The target is a gammaproteobacterial protein containing a histidine kinase dimerization/phospho-acceptor domain. Its site is a long, mostly helical surface, where nonpolar side chains lie among polar and charged ones.

Target sequence: LEAERDLAITELRRLNETLEQHVDERSAELMKTEEKLRQSQKMEAVGQLTGGLAHDFNNLLAGISGSLELMQDRLKQNRITDVERYIKVALHASKRAAELTHRLLAFSRRQTLDPKPTDVGSLVDGMQELIQRSVGPAISLQVQHSPDLWVSRVDASQLENALLNLCI

Starting minibinder, 71 residues: SEIEVLIDLVSETIEPLKSAGKEFKEAVKALEDEGGGEEIVEALKKQMPALSKEIKKLAKVFKDLKKLDKS

Here is the predicted structure of the unmutated complex.
């Protein structure tokens, strides 16, 4: 009877250890899957953002290049008038390029998205006044969403920032 | 002097563009380390030579303006 109890206790300990190992393995698998999802979502967002940023960056570089060519032509002709105007155009474009790359770097460095169950409808409703201020009184803002929206797993702060950036 | 103003403006133009180059390289590195976005990373990398070219053009203009200032 004592030996049967000791065997039962030993078997319960083995079962508990096996269960703990299974939980640990499953938990690690879930973390790995979430990390892959975060990576994929980040790259998708970067891809959408990058398409516009690459185009803007190319336009800024083309503007700098064109201004420099005109300036070099004036210098070769010993015509210093208008040179200041051309370099000021290049300066403005250079500063905008720095702003674009700064934003790209900040986005690239953000720790992976922290997706949580989020009521997107309530989030957008809460942003209405902020968006209105950002776009100005001349633009009529209308927010519509289905009353049956499902809760989505998103990073609420990132969604707010993305939405505001698209509106301005 | 008029040339000194232009030299200052060129110098002011170079600095943001160099900062952009540095931050652009860092952003590409961070995305590359993240993995999974090789096409995006390659598209961004193609912009690096154009940026370097504009910095070199500005550096040449700076030198040319300094020569004019000496004469």
């Amino acid at each position: 009877l004592e030996a049967e109890r000791d065997l039962a206790i030993t078997e319960l300990r083995r079962l508990n250890e096996t269960l703990e190992q299974h939980v640990d393995e499953r938990s690690a698998e879930l973390m790995k899957t979430e990390e892959k999802l975060r990576q994929s979502q980040k790259m998708e967002a970067v891809g959408q953002l990058t398409g516009g940023l690459a185009h803007d960056f190319n336009n800024l570089l083309a503007g700098i290049s064109g201004s420099l060519e005109l300036m070099q032509d004036r210098l070769k002709q010993n015509r210093i008038t208008d040179v200041e105007r051309y370099i000021k155009v290049a300066l403005h474009a250079s500063k905008r390029a720095a702003e674009l790359t700064h934003r790209l770097l900040a986005f690239s460095r953000r720790q992976t998205l922290d997706p949580k169950p989020t009521d997107v409808g309530s989030l957008v409703d809460g942003m209405q006044e902020l968006i209105q201020r950002s776009v100005g009184p001349a633009i009529s803002l209308q927010v519509q969403h289905s009353p049956d929206l499902w809760v989505s797993r998103v990073d609420a702060s990132q969604l707010e920032n993305a939405l505001l950036n698209l509106c301005i | 002097s008029e040339i000194e103003v232009l030299i200052d403006l060129v110098s002011e133009t170079i600095e943001p563009l160099k900062s952009a180059g540095k931050e652009f390289k860092e952003a590409v590195k961070a995305l590359e380390d993240e993995g999974g976005g090789e096409e995006i990373v390659e598209a961004l990398k193609k912009q690096m030579p154009a940026l370097s070219k504009e910095i070199k053009k500005l550096a040449k203009v700076f030198k040319d303006l300094k020569k004019l200032d000496k004469s």

Binder helix 1 runs along the target from Val83 to Arg109 and ends beside target Gln39, Lys42 and Met43. Helix 2 meets the region around target Thr50, and helix 3 follows the target from Phe57 to Leu75. All structures and outcomes here are computed; no binder has been made or assayed. Each mutant is built on, and compared with, the best design so far, called the template.

## Mutant 1: E26W

Binder Glu26, in helix 1, rests on target Leu105 and forms a salt bridge with Arg109. Predicted verdict for E26W: a severely impaired binder.

No reliable pose emerges, so the new contacts are unknown. A bulky, neutral indole may be a poor fit beside the arginine. The starting design remains the template.

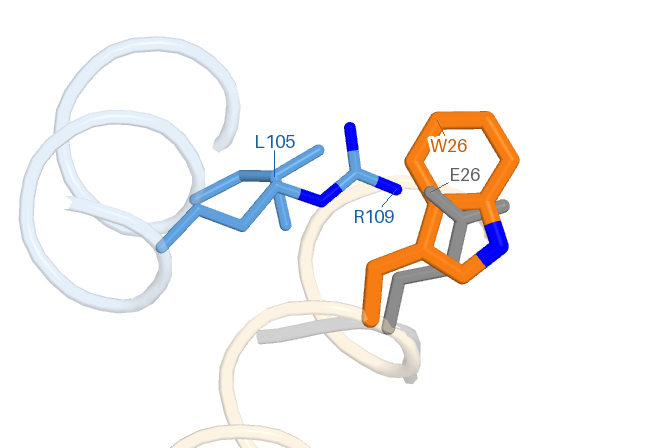
E26W laid onto the earlier pose, with the old side chain gray, the new one orange, and target Leu105 and Arg109 blue. Dashes in these pictures mark polar contacts in a single prediction; a bond that most other predictions lack is treated as absent in the text.

## Mutant 2: L51T

Binder Leu51, in helix 3, lies against target Phe57. Once L51T is introduced, the modelled interaction strengthens.

Thr51 meets target Leu61 instead, binder Phe24 takes up contact with Phe57, and binder Gln47 shifts to target Ala54. The smaller side chain may let its neighbours settle more comfortably. L51T enters the template.

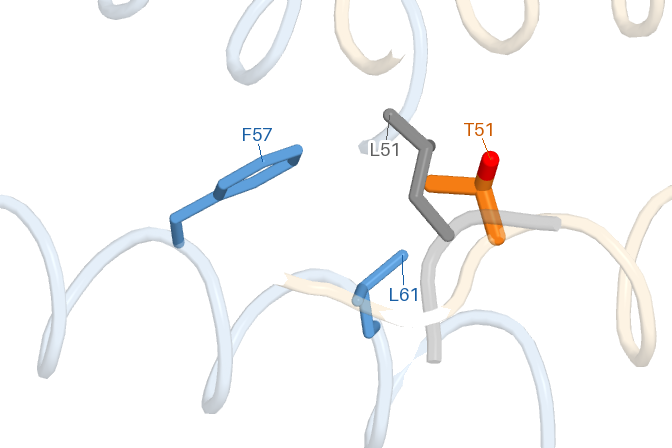
L51T with target Phe57 and Leu61.

## Mutant 3: L58V

Binder Leu58, in helix 3, touches target Leu68. Our screen predicts that L58V weakens binding.

Val58 still reaches Leu68, but binder Thr13 and Ala20 lose target Ala90 and Thr101, respectively. Valine branches close to the backbone, which may suit this helix poorly and shift the packing. Leu58 stays.

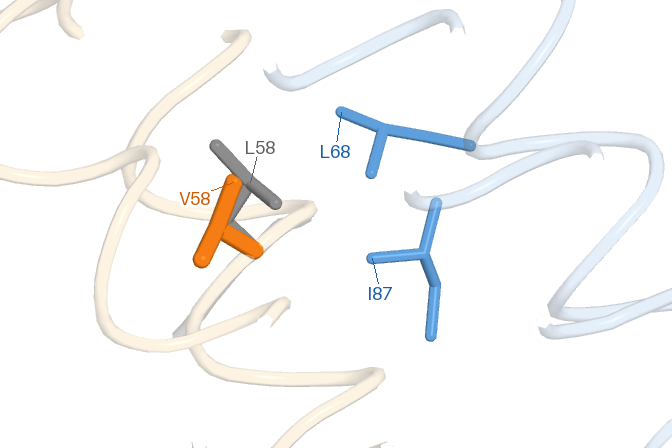
L58V with target Leu68 and Ile87.

## Mutant 4: T13Q and V61Y

Binder Thr13, in helix 1, sits on target Ala90 and Leu91 and has a backbone hydrogen bond to Ser94. Binder Val61, in helix 3, touches target Met71. One would expect the T13Q/V61Y mutant to bind far more weakly than the template.

The complex cannot be modelled with confidence. Both replacements are larger and could crowd the interface, though their effects cannot be separated. Neither is kept.

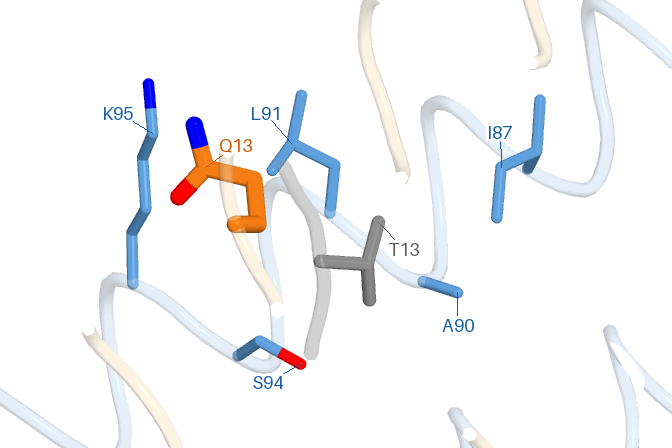
T13Q laid onto the earlier pose, near target Ala90, Leu91 and Ser94.

## Mutant 5: E12I and L44N

Binder Glu12, in helix 1, touches target Leu91, and binder Leu44, in helix 2, touches target Thr50. Our calculations indicate that E12I with L44N strongly disfavors complex formation.

There is no dependable pose to inspect. Asparagine may put an unsatisfied amide where leucine packs, but the isoleucine could also contribute. The template is unchanged.

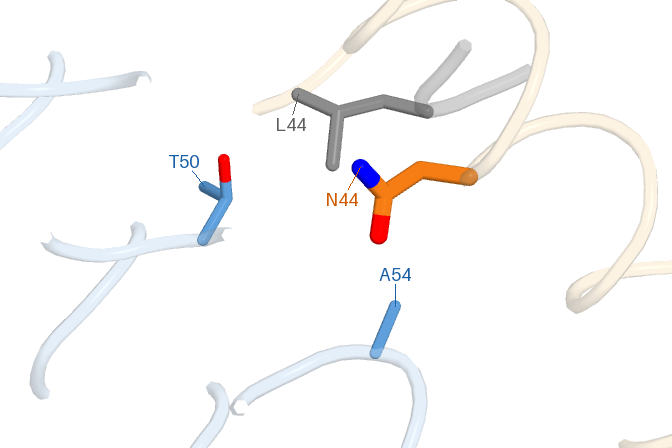
L44N laid onto the earlier pose, near target Thr50 and Ala54.

## Mutant 6: E23V and E54D

Binder Glu23, in helix 1, contacts target Thr101 and Leu105 and hydrogen-bonds to His102. Binder Glu54, in helix 3, touches target Ile64 and hydrogen-bonds to Ser65. Predicted verdict for E23V with E54D: a greatly impaired binder.

Its placement on the target is uncertain. Valine's side chain cannot hydrogen-bond and aspartate has less reach than glutamate, so either might disrupt a polar contact. Both are dropped.

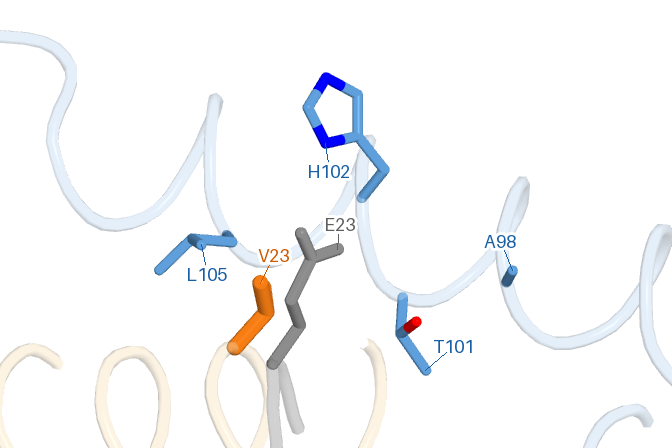
E23V laid onto the earlier pose, near target Thr101, His102 and Leu105.

## Mutant 7: E23N and L58A

Binder Glu23 hydrogen-bonds to target His102, while binder Leu58 rests on target Leu68. Once E23N and L58A are introduced, the predicted interaction strengthens.

Asn23 hydrogen-bonds to target Thr101 and the backbone of Ala98, and still touches His102. Ala58 keeps contact with Leu68. The short amide seems well matched to this polar patch, and helix-friendly alanine suggests that valine's problem at 58 is shape more than size. Neither mutation can be credited alone, and both join the template.

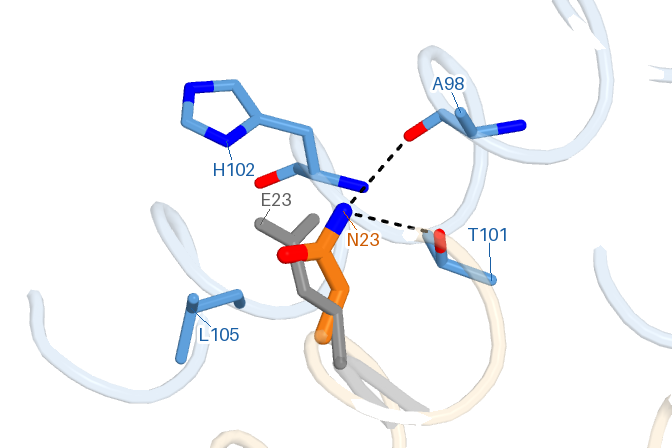
E23N with target Ala98, Thr101, His102 and Leu105.

## Mutant 8: L6I and L9N

Early in helix 1, binder Leu6 touches target Ile80, Val83 and Glu84, and binder Leu9 touches target Ile87 and Lys88. Our screen predicts that L6I with L9N weakens binding sharply.

Ile6 meets target Leu75, Val83 and Ile87, while Asn9 retains only Ile87. A polar amide probably covers this nonpolar patch poorly, although its effect is not isolated. The pair is discarded.

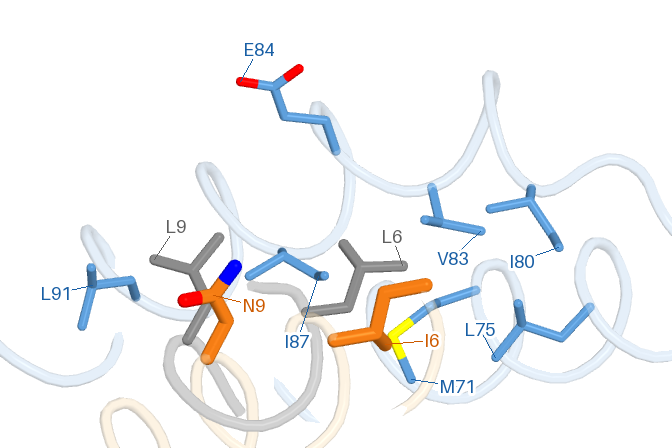
L6I and L9N with target residues including Leu75, Val83, Glu84 and Ile87.

## Mutant 9: L6I and M48I

Binder Leu6 lies on target Ile80, Val83 and Glu84. Binder Met48, in the loop after helix 2, reaches target Ala54, Phe57 and Leu104. One would expect the L6I/M48I mutant to bind about as tightly as the template.

Ile6 keeps the same partners, whereas Ile48 makes no lasting contact. Binder Phe24 gains target Phe57, perhaps offsetting that loss. The template stands.

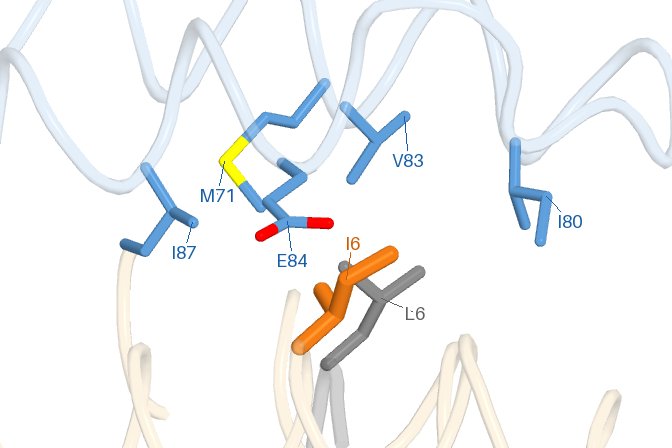
L6I with target residues including Ile80, Val83 and Glu84.

## Mutant 10: E34K and Q47A

Binder Glu34, at the end of helix 1, forms salt bridges with target Arg38 and Lys42, touches Gln39 and Met43, and lies near Glu35. Binder Gln47, in helix 2, has a backbone hydrogen bond to target Asn58. Our calculations indicate that E34K with Q47A strongly disfavors the complex.

Ala47 preserves the backbone bond, but Lys34 turns to target Arg109 and Gln111. Charge reversal beside Arg38 and Lys42 is the likelier cause. Neither mutation is retained.

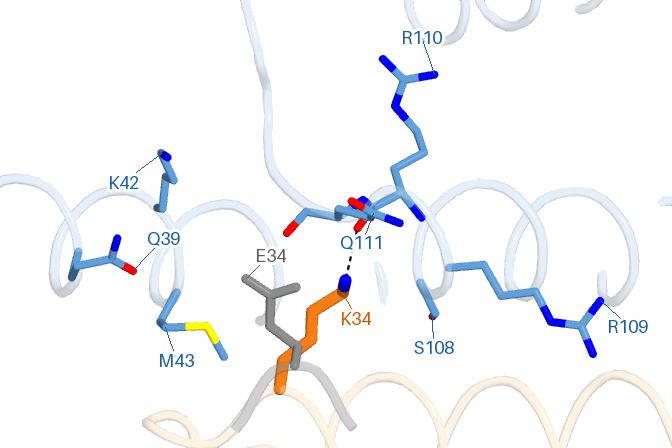
E34K with target residues including Lys42, Arg109 and Gln111.

## Mutant 11: L6I and P16N

Binder Leu6 contacts target Ile80, Val83 and Glu84, and binder Pro16, midway along helix 1, contacts target Ser94 and Lys95. Predicted verdict for L6I with P16N: an improved binder.

Ile6 holds Val83 and Glu84. Asn16 keeps proline's partners and adds a hydrogen bond to Ser94, while binder Glu12 gains a salt bridge with Lys95. These polar links, and the removal of a proline from the helix, plausibly help, though P16N is not examined alone. Both mutations are carried forward.

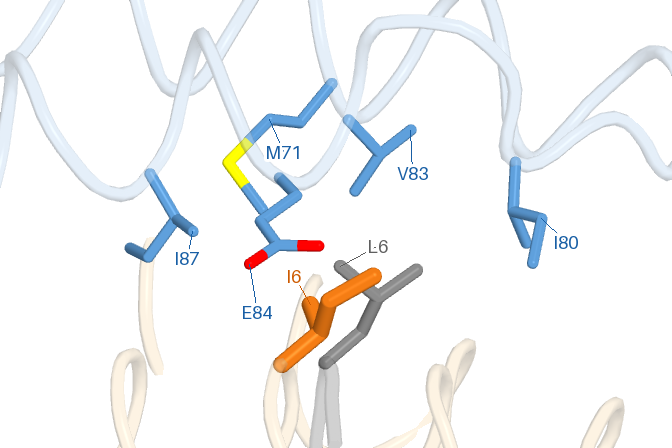
L6I with target residues including Val83, Glu84 and Ile87.

## Mutant 12: F24S and L44F

Binder Phe24, in helix 1, and Leu44, in helix 2, both touch target Leu104; Leu44 also meets target Thr50. Once F24S and L44F are introduced, the computed interaction persists essentially unaltered.

Ser24 only grazes the target, while Phe44 spreads across target Leu53, Ala54, Phe57, Leu100 and Leu104. The new ring may compensate for the one removed. The template does not change.

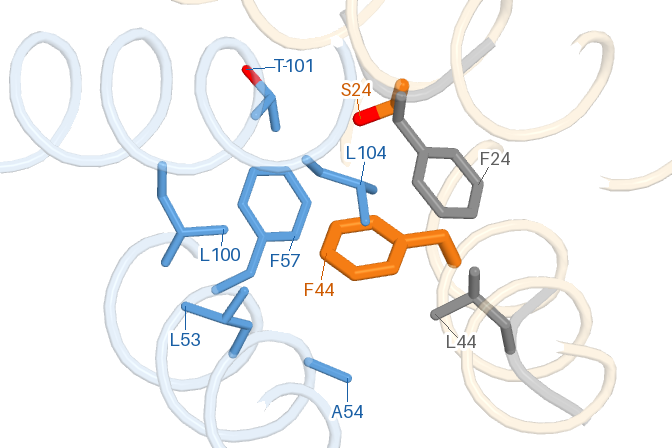
L44F and F24S, with the old binder laid onto the new pose, near target Leu53, Phe57 and Leu104.

## Mutant 13: E2K and E26D

In helix 1, binder Glu2 sits near the like-charged target Glu84, and binder Glu26 touches target Leu105 and pairs with Arg109. Our screen predicts that E2K with E26D leaves binding about the same.

Lys2 forms a salt bridge with Glu84, while Asp26 keeps Leu105 but loses its bridge. The changes may cancel, or both may matter little. Neither is adopted.

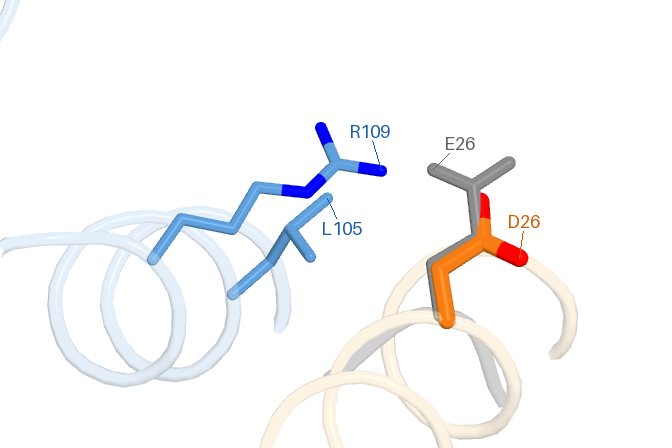
E26D with target Leu105 and Arg109.

## Mutant 14: L17T and N23W

In helix 1, binder Leu17 touches target Ile64, and binder Asn23 hydrogen-bonds to target Ala98 and Thr101. One would expect the L17T/N23W mutant to bind much more weakly than the template.

Thr17 scarcely reaches the target. Trp23 covers target Ala98, Thr101, His102 and Leu105 without the hydrogen bonds. Lost packing and lost polar pairing could both contribute. The pair is set aside.

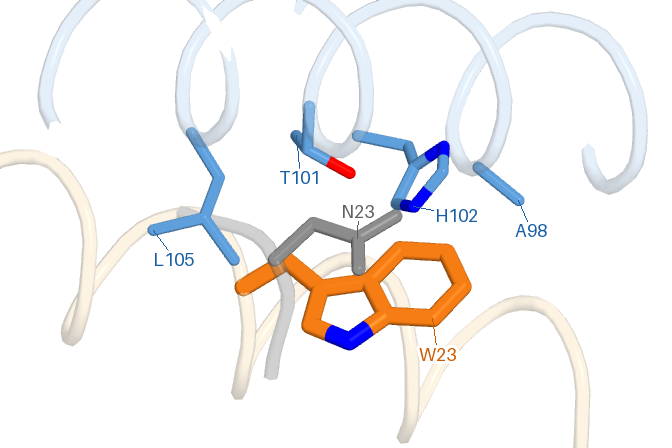
N23W with target Ala98, Thr101, His102 and Leu105.

## Mutant 15: I6K and V61Y

Binder Ile6 rests on target Val83 and Glu84, and binder Val61 on target Met71 and Gln72. Our calculations indicate that I6K with V61Y heavily disfavors association.

Both keep those partners, with Lys6 adding target Ile80 and Ile87, and Tyr61 adding target Leu68, so contacts alone do not explain the result. A charge among nonpolar residues, or crowding by the ring, may be costly. The template is retained.

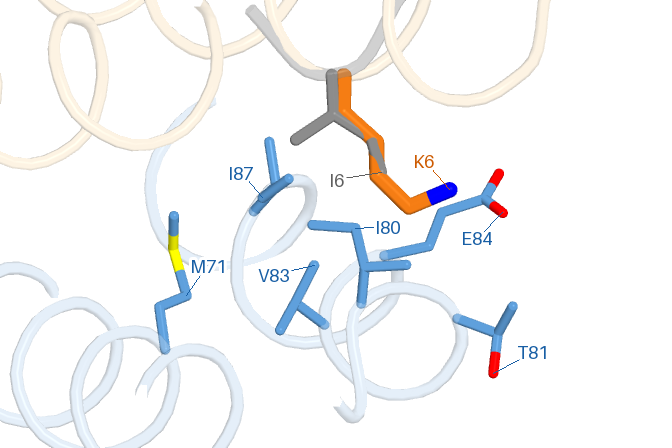
I6K with target residues including Ile80, Val83, Glu84 and Ile87.

## Mutant 16: E12Y and L17Y

Binder Glu12 touches target Leu91 and pairs with Lys95, while binder Leu17 meets target Ile64. Predicted verdict for E12Y with L17Y: a badly impaired binder.

Tyr12 loses the salt bridge and only brushes Leu91. Tyr17 keeps Ile64, but binder Met48 leaves target Leu53, Ala54 and Phe57, suggesting that added bulk disturbs the fit further along. Neither mutation is kept.

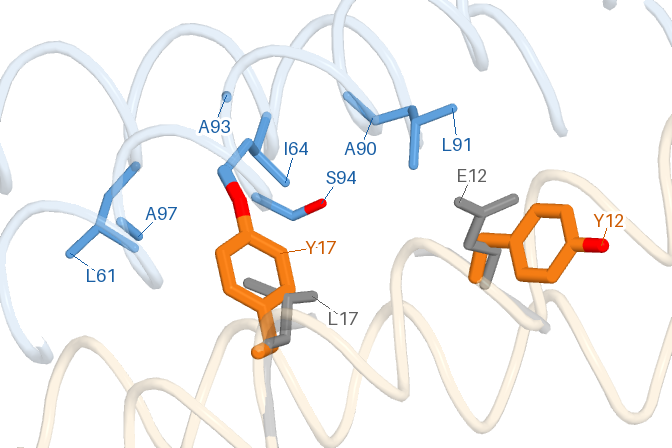
L17Y and E12Y with target residues including Ile64, Leu91 and Ser94.

## Mutant 17: E2Y and E34Y

Binder Glu2 lies near target Glu84, and binder Glu34 pairs with target Arg38 and Lys42. Once E2Y and E34Y are introduced, the modelled interaction weakens.

Tyr2 touches Glu84 and hydrogen-bonds to the backbone of target Ile80. Tyr34 contacts target Gln39, Lys42, Met43, Gln111 and Thr112, but the salt bridges disappear, as do the hydrogen bonds of binder Asn23. The added packing apparently cannot repay these losses. Both mutations are dropped.

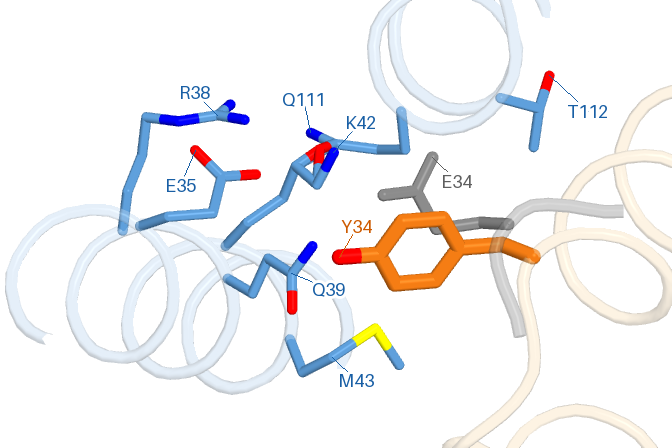
E34Y with target residues including Arg38, Lys42, Gln111 and Thr112.

## The resulting design and the target's preferences

The best design is mutant 11, which carries L6I, P16N, E23N, L51T and L58A. It has a confidently modelled interface and is predicted to bind far better than the start.

Final sequence: SEIEVIIDLVSETIENLKSAGKNFKEAVKALEDEGGGEEIVEALKKQMPATSKEIKKAAKVFKDLKKLDKS

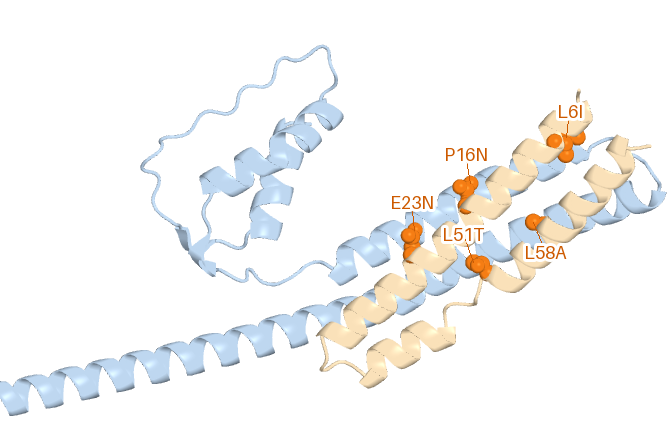
The final complex, with the target pale blue, the binder pale orange, and side chains that differ from the start as orange spheres.

Most mutations come in pairs, so preferences at single positions are inferences. The predictions favor aliphatic side chains at binder positions 6, 9, 17 and 61, facing target Val83, Ile87, Ile64 and Met71, respectively. They also favor nonpolar cover over target Phe57 and Leu104, which binder positions 24, 44 and 48 seem able to share in different ways. Small residues suit parts of binder helix 3, with threonine at 51 and alanine at 58.

For polar contacts, the predictions favor asparagine at binder positions 16 and 23, bonding to target Ser94 and Thr101, and glutamate at 34 and probably 12, facing target Arg38, Lys42 and Lys95. The salt bridge from binder position 26 appears more negotiable.

On the binder, they argue most directly against tryptophan at 26 and valine at 58. Less certainly, they disfavor large aromatics at 17, 23 and 61, polar or charged residues at 6, 9, 17 and 44, and loss of the negative charge at 34.